A minibinder for the DUF192 domain-containing protein of Haloarcula vallismortis

The starting design was a 67-residue minibinder whose two helices and trailing loop lay against the target, the DUF192 domain-containing protein from Haloarcula vallismortis. All structures and binding effects described here were computed, and none has been tested by experiment.

Target sequence: MTVTEERLVLQLPEERVVTEKAETFYEKLKGLRFRSSGKMFFDLGKVARTMVDTVFVYDDLYLYFLDEDMTVVERKCLPPNRFYTPETGYRFLLESFEDLNLEEGDEVNVELPGLSGFAVAQHG

Starting binder sequence: NKKKEFLKKFKEFLKRMKKYLKIAKELQKQGKFKEVEEIFDKYLEEKKELKKEGIKAGIFDEDGNAR

Predicted starting complex, target first:
């Protein structure tokens, strides 16, 4: 039921994408479960080889594991109801039901459109 | 031996979650979101117990991460 309200714009090598960001502990546990579309960005807060899973995820899910520099260190596509432990430590995870065509070594950059857009959209 | 027992429990866990998935999809179609939350809570509880078993079996470190 609960939908995360925070969104990020990520600059990928050839495109910009909008993703949800999991902020609370509950949002991180729930992720994209009970869905078949969308993107979600996770910050683990440290480098680790944390196991991920697609339990209750409704369709194949693309996983992009990012190091502290937000460089892709591993990619994986998991069908529903699977567990996977990445071979490389990661700090950030980008999940997507669509293939973002990211490869190992690609850099992902966070854009904060809210700073520029906030000033323009702010009501006086 | 403990590793083999963990893998068996893990396989059984995945079988239960597949059944719960079927139920969750139906409940979601009916707008029964509280019941979907209950299924998610069962998943969290069972996953937590499985994590403890994996730590005991030496598969996970004390934080539940791969060594």
């Amino acid at each position: 039921m609960t939908v995360t309200e925070e969104r990020l714009v990520l600059q990928l090598p050839e495109e910009r994408v909008v993703t949800e960001k999991a902020e609370t502990f509950y949002e991180k546990l729930k992720g994209l479960r009970f869905r078949s579309s969308g993107k979600m960005f996770f910050d683990l807060g440290k480098v680790a080889r944390t196991m991920v899973d697609t339990v209750f995820v409704y369709d194949d899910l693309y996983l992009y594991f990012l190091d502290e520099d937000m460089t892709v260190v591993e990619r994986k596509c998991l069908p529903p109801n699977r567990f996977y432990t990445p071979e490389t430590g990661y700090r950030f995870l980008l999940e997507s039901f669509e293939d973002l065509n990211l490869e190992e070594g690609d850099e992902v950059n966070v854009e904060l459109p809210g700073l520029s857009g906030f000033a323009v959209a702010q009501h006086g | 031996n403990k590793k083999k027992e963990f893998l068996k429990k893990f396989k059984e866990f995945l079988k239960r979650m597949k059944k719960y998935l079927k139920i969750a999809k139906e409940l979601q179609k009916q707008g029964k979101f509280k019941e979907v939350e209950e299924i998610f809570d069962k998943y969290l509880e069972e996953k937590k117990e499985l994590k403890k078993e994996g730590i005991k079996a030496g598969i996970f470190d004390e934080d539940g991460n791969a060594r």

The binder's first helix covered a largely aromatic surface. Its F10, F13 and L14 gathered around target F83, while M17, Y20 and L21 lay against target F56. Farther along, binder Q28 hydrogen-bonded to target Y58 and the backbone of target F34.

On the second helix, binder F40 sat among target Y26, L29, K30, R33 and F34, flanked by polar contacts from binder E37, Y43 and K47. The loop reached a separate patch, spanning target K46 to M51. Each step made an edit to the template, meaning the best design so far, and was judged against it.

The first step was F33W, on the second helix, and its predicted affinity about equaled that of the template. The binder's phenylalanine had made no consistent contact with the target, and the larger tryptophan only grazed target F34. The extra ring area apparently found little to cover, and the template stayed as it was.

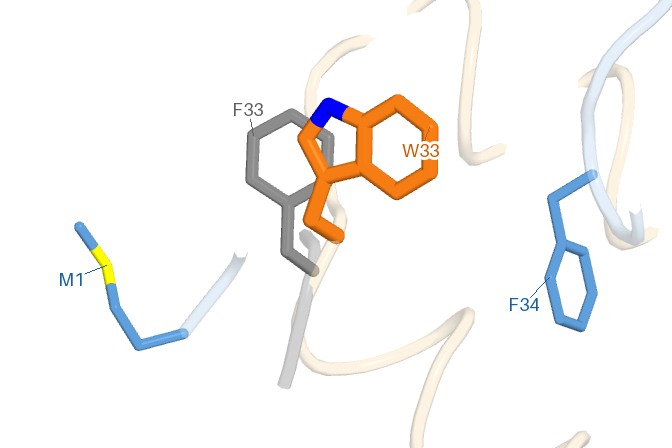
The F33W edit near target M1 and F34, with the old side chain in gray, the new one in orange and target residues in blue. Dashes in these pictures mark polar contacts in a single prediction; some don't hold up in repeat predictions, and the text doesn't count them.

The predicted outcome of F13Q, on the first helix, was a large loss of binding. Binder F13 had rested against target F83, whereas the glutamine variant could not be placed on the target with confidence. A flexible, polar amide is a poor substitute for a flat, nonpolar ring, which suggests that the site depended on the close fit of phenylalanine. The edit was dropped.

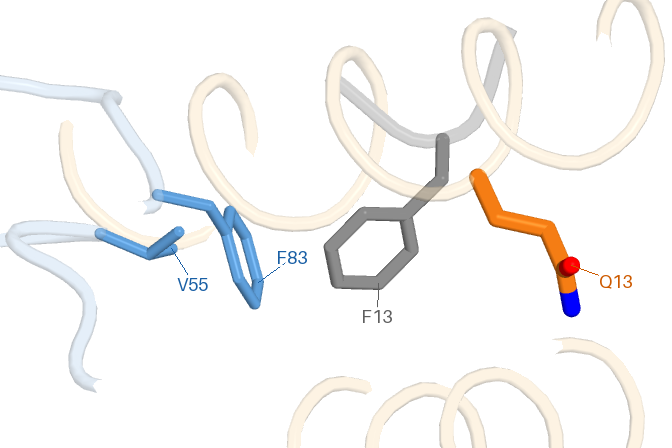
The F13Q edit with target V55 and F83, the variant laid onto the earlier design's pose.

With K51L in place on the second helix, predicted binding was stronger than for the template. The binder's lysine had no lasting partner on the target, and the leucine just brushed target M51. Meanwhile, binder A66 lost its backbone hydrogen bond and packing with target R49. A nonpolar neighbor may suit methionine better than a charged one, but so light a touch does not fully explain the gain. K51L became part of the template.

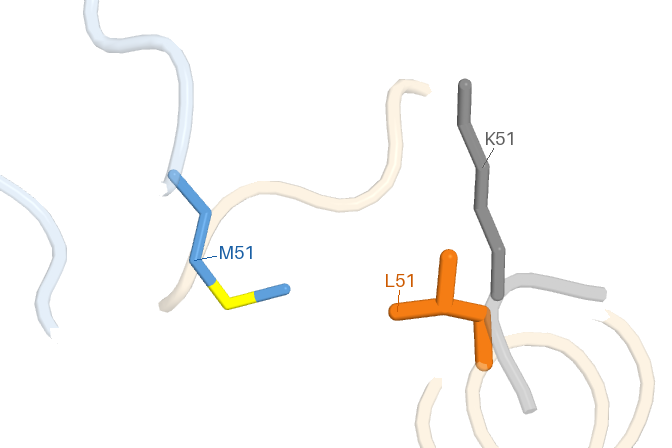
The K51L edit beside target M51.

When F13Y was modeled, the complex was greatly destabilized, and the edit was set aside. Binder Y13 still lay against target F83, so the contacts alone do not account for the loss. Tyrosine adds only a hydroxyl, which is costly to bury without a hydrogen-bond partner. Taken with F13Q, this suggested a position intolerant of polar groups, even on an aromatic ring.

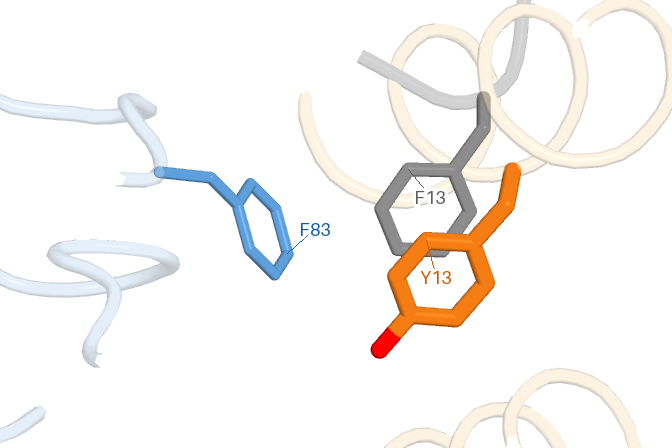
The F13Y edit beside target F83.

F40W, in the middle of the second helix, was expected to weaken binding severely. Binder F40 had nestled between target L29, the rings of Y26 and F34, and the long side chains of K30 and R33. With tryptophan, no reliable binding arrangement emerged. The site was probably shaped too closely around phenylalanine to accept a bulkier ring, and the template kept F40.

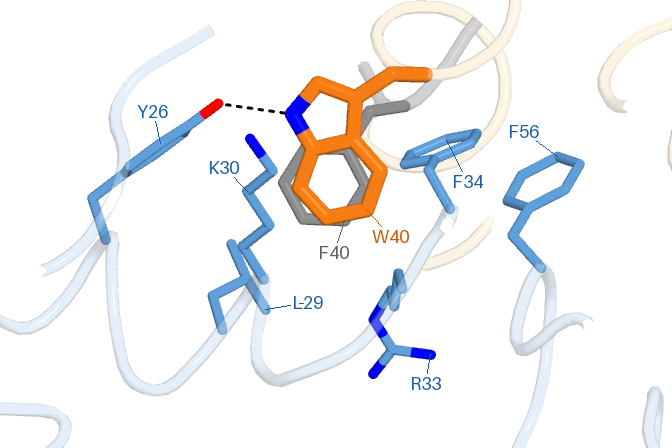
The F40W edit among target Y26, L29, K30, R33, F34 and F56.

All told, the E37F variant was predicted to bind the target far more weakly. Binder E37, on the second helix, had formed a hydrogen bond with target Y26 and a salt bridge with target K30. Phenylalanine can do neither, and the variant's position on the target was uncertain. This spot seemed to call for a polar, negatively charged partner, so the glutamate was retained.

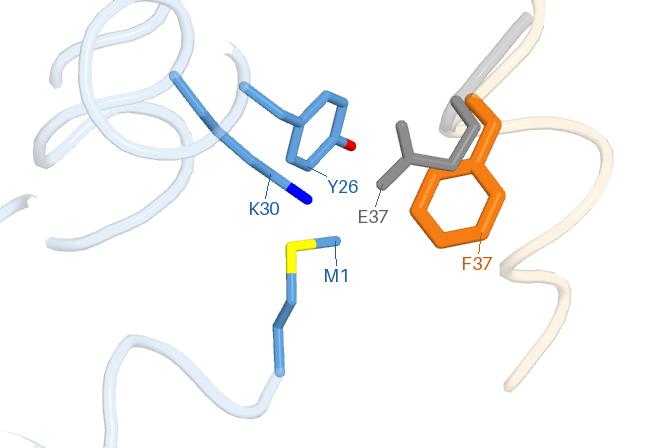
The E37F edit with target M1, Y26 and K30, the variant laid onto the earlier design's pose.

The computed affinity conferred by N65L, in the loop, trailed far behind that of the template. In that template, binder N65 leaned on target R49 and hydrogen-bonded to its backbone. The leucine held no stable contact, and the binder shifted, with its L51 settling against target M51. Losing the amide plausibly removed a polar tether for the loop. The edit was not kept.

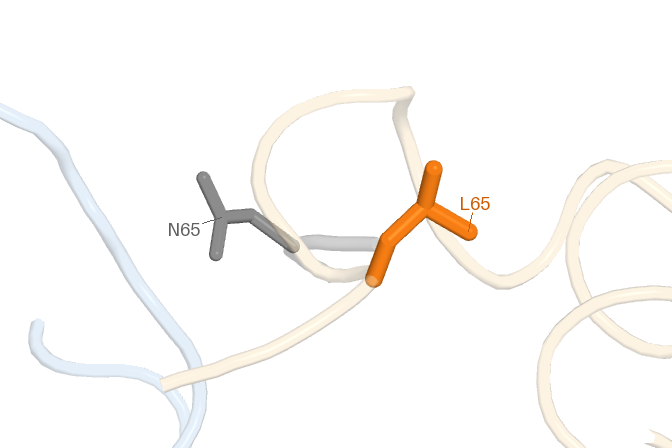
The N65L edit, with the old binder laid onto the new pose and no target residue near enough to draw.

The modeled outcome of Y43W, on the second helix, was a steep loss of binding. Binder Y43 had done double duty, lying against target R33, D53, V55 and F56 while hydrogen-bonding to R33 and D53. The tryptophan variant yielded no trustworthy placement. Tryptophan is wider and lacks the hydroxyl, so both fit and hydrogen bonding may have suffered. The tyrosine stayed.

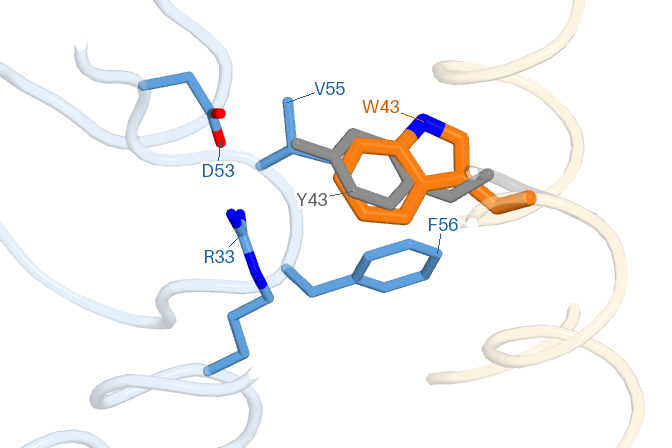
The Y43W edit among target R33, D53, V55 and F56.

With L21D in place on the first helix, modeled binding was stronger than for the template. The binder's leucine had pressed against target F56 and Y58, whereas the aspartate only skimmed target F56, V57, Y58 and N81. Binder A24 and F40 now reached target F56, and binder N65 met target T50. In exchange, binder M17 left target F56, and the backbone hydrogen bond between binder L14 and target N81 disappeared.

Trading a hydrophobic contact for a charge would usually be costly. The shorter side chain may have let its neighbors settle differently around target F56, though the contacts give no clear explanation. L21D joined K51L in the template.

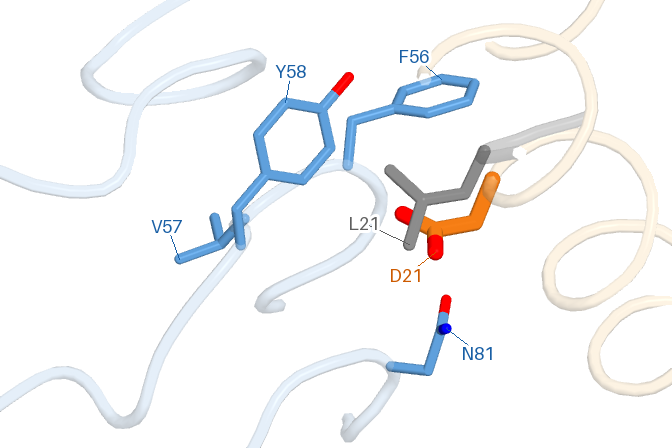
The L21D edit near target F56, V57, Y58 and N81.

When I39V was modeled on the second helix, the stability of the complex was essentially unaffected. Like the isoleucine, the binder's valine touched target F56, although binder F60 lost contact with target M51. Valine is also branched and nonpolar, and the missing carbon evidently mattered little. The template was left unchanged.

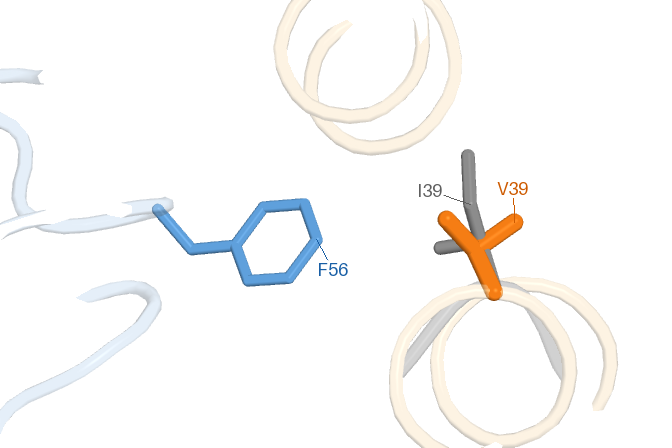
The I39V edit beside target F56.

L44E, also on the second helix, was expected to weaken binding sharply. Binder L44 had lain against target L29, but the glutamate found no steady partner. The binder moved, separating its A24 from target F34 and its F60 from target M51. A carboxylate likely suited this nonpolar spot poorly, and the edit was discarded.

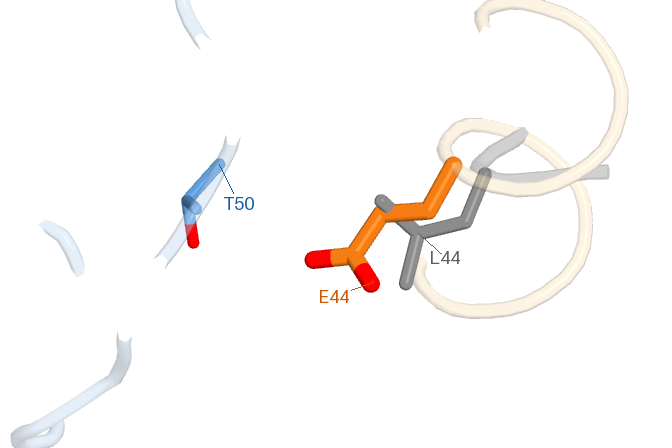
The L44E edit with target T50, the old binder laid onto the new pose.

Overall, the F10M variant, edited on the first helix, was predicted to bind the target more strongly. Methionine kept the contact that phenylalanine had made with target F83. Binder L14 regained its backbone hydrogen bond to target N81, binder M17 returned to target F56, and binder Q28 lay against target Y58. Binder A24 and F40 gave up target F56, and binder N65 no longer packed against target T50.

Because methionine is nonpolar but flexible, it may have covered target F83 while letting the helix seat more comfortably. F10M was carried forward alongside K51L and L21D.

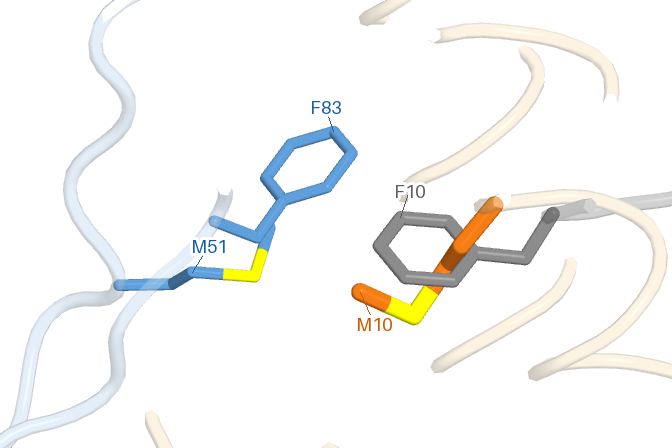
The F10M edit near target M51 and F83.

The predicted affinity conferred by F60R, in the loop, trailed that of the template. The binder's arginine preserved the contact with target M51 and added a hydrogen bond to target T85. Binder D21 also gained contact with target F56, as did binder N65 with target T50. More contacts did not mean a better design, perhaps because a ring covers methionine better than a charged chain does. The template kept F60.

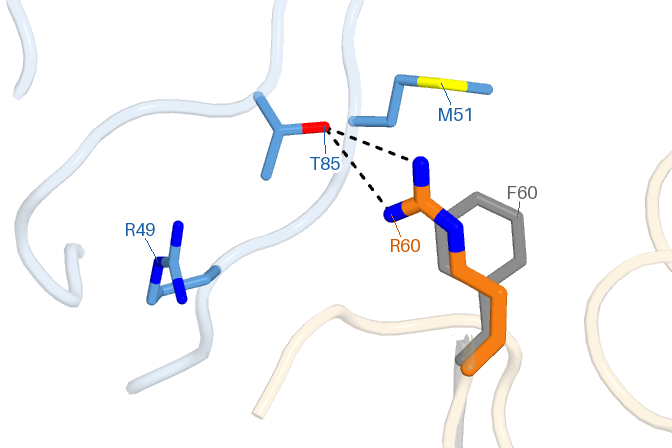
The F60R edit near target R49, M51 and T85.

The computed outcome of F40Y was a loss of binding, and the edit was not adopted. The binder's tyrosine hydrogen-bonded to the backbone of target K30 and still touched K30 and F34, but no longer lay against target Y26, L29 or R33. Binder D21 and A24 gained target F56, while binder M17, A24 and L44 lost target F56, F34 and L29, respectively. As with tryptophan, enlarging the side chain seemed to spoil a snug fit, and the new hydrogen bond did not compensate.

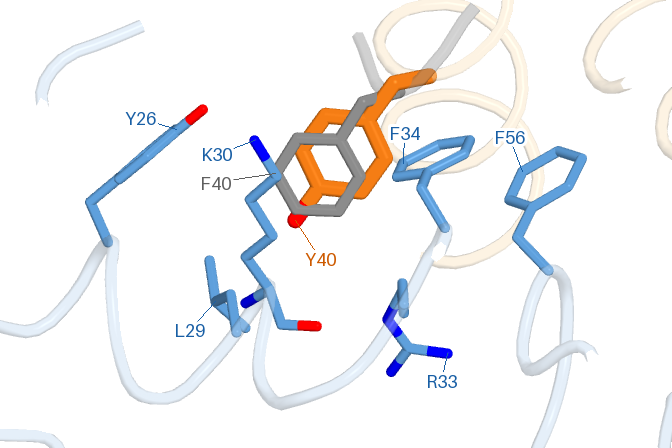
The F40Y edit among target Y26, L29, K30, R33, F34 and F56.

With N65Q in place, predicted binding was about the same as for the template. By now, binder N65 touched target A48 and hydrogen-bonded to target T50. Glutamine kept these interactions, and also lay against T50 and bonded to its backbone. Set beside N65L, this suggested that the amide mattered more than the exact length of the side chain. The asparagine remained.

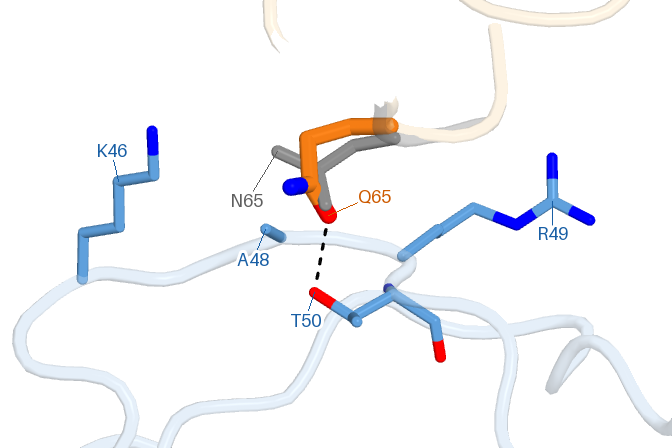
The N65Q edit near target K46, A48, R49 and T50.

When L14F was modeled on the first helix, the complex was strongly destabilized. The binder's phenylalanine touched target N81, R82 and F83, just as the leucine had, but the backbone hydrogen bond to N81 was gone. New contacts from binder F13 to target V55 and binder D21 to target F56 did not make up the difference. That bond had also vanished with L21D, so its loss is unlikely to be the whole cause, and the rigid ring may simply have fitted poorly. The leucine was retained.

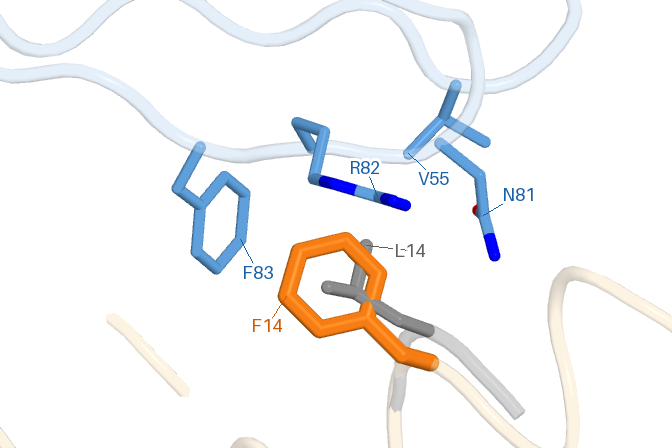
The L14F edit near target V55, N81, R82 and F83.

M17N, on the first helix, was expected to leave binding much as it was. The binder's asparagine touched target V55 and F56, as the methionine had. This position apparently tolerated a shorter, polar side chain but gained nothing from it, so the template did not change.

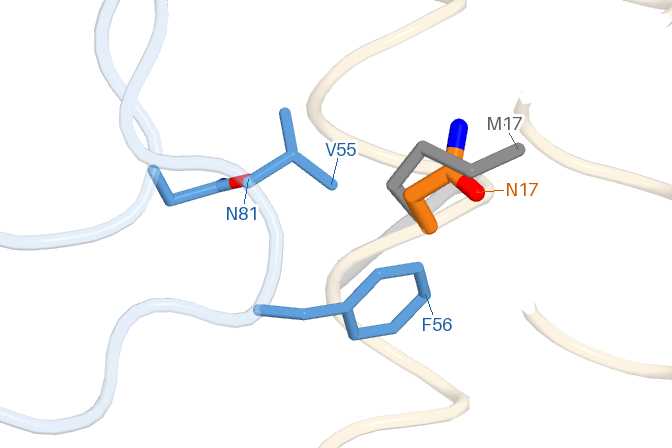
The M17N edit near target V55, F56 and N81.

The best design overall carried F10M, L21D and K51L. It was predicted to bind far more strongly than the starting design, and its interface was modeled with confidence.

Final binder sequence: NKKKEFLKKMKEFLKRMKKYDKIAKELQKQGKFKEVEEIFDKYLEEKKELLKEGIKAGIFDEDGNAR

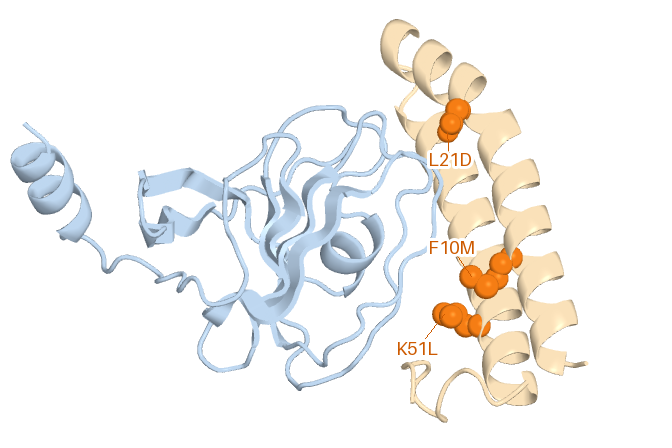
The final complex, with the target in pale blue, the binder in pale orange and the side chains that differ from the start as orange spheres.

For this target, the predictions favored closely fitted nonpolar side chains at the heart of the interface. Around target F83, that meant phenylalanine at binder position 13, leucine at 14 and a flexible methionine at 10. Binder position 40 needed phenylalanine for the site lined by target Y26, L29, K30, R33 and F34, supported by leucine at 44 against target L29. Near target M51, phenylalanine at binder position 60 and leucine at 51 were preferred to positively charged residues.

The favored polar groups mostly had specific partners: glutamate at binder position 37 for target Y26 and K30, tyrosine at 43 for target R33 and D53, and an amide at 65 for the target loop around R49 and T50. Binder position 21 did better with aspartate than leucine, despite making little contact, while 17, 33 and 39 tolerated the substitutions tried. The predictions argued against bulkier side chains at binder positions 14, 40 and 43, polar groups at 13 and 44, and hydrophobic replacements at 37 and 65.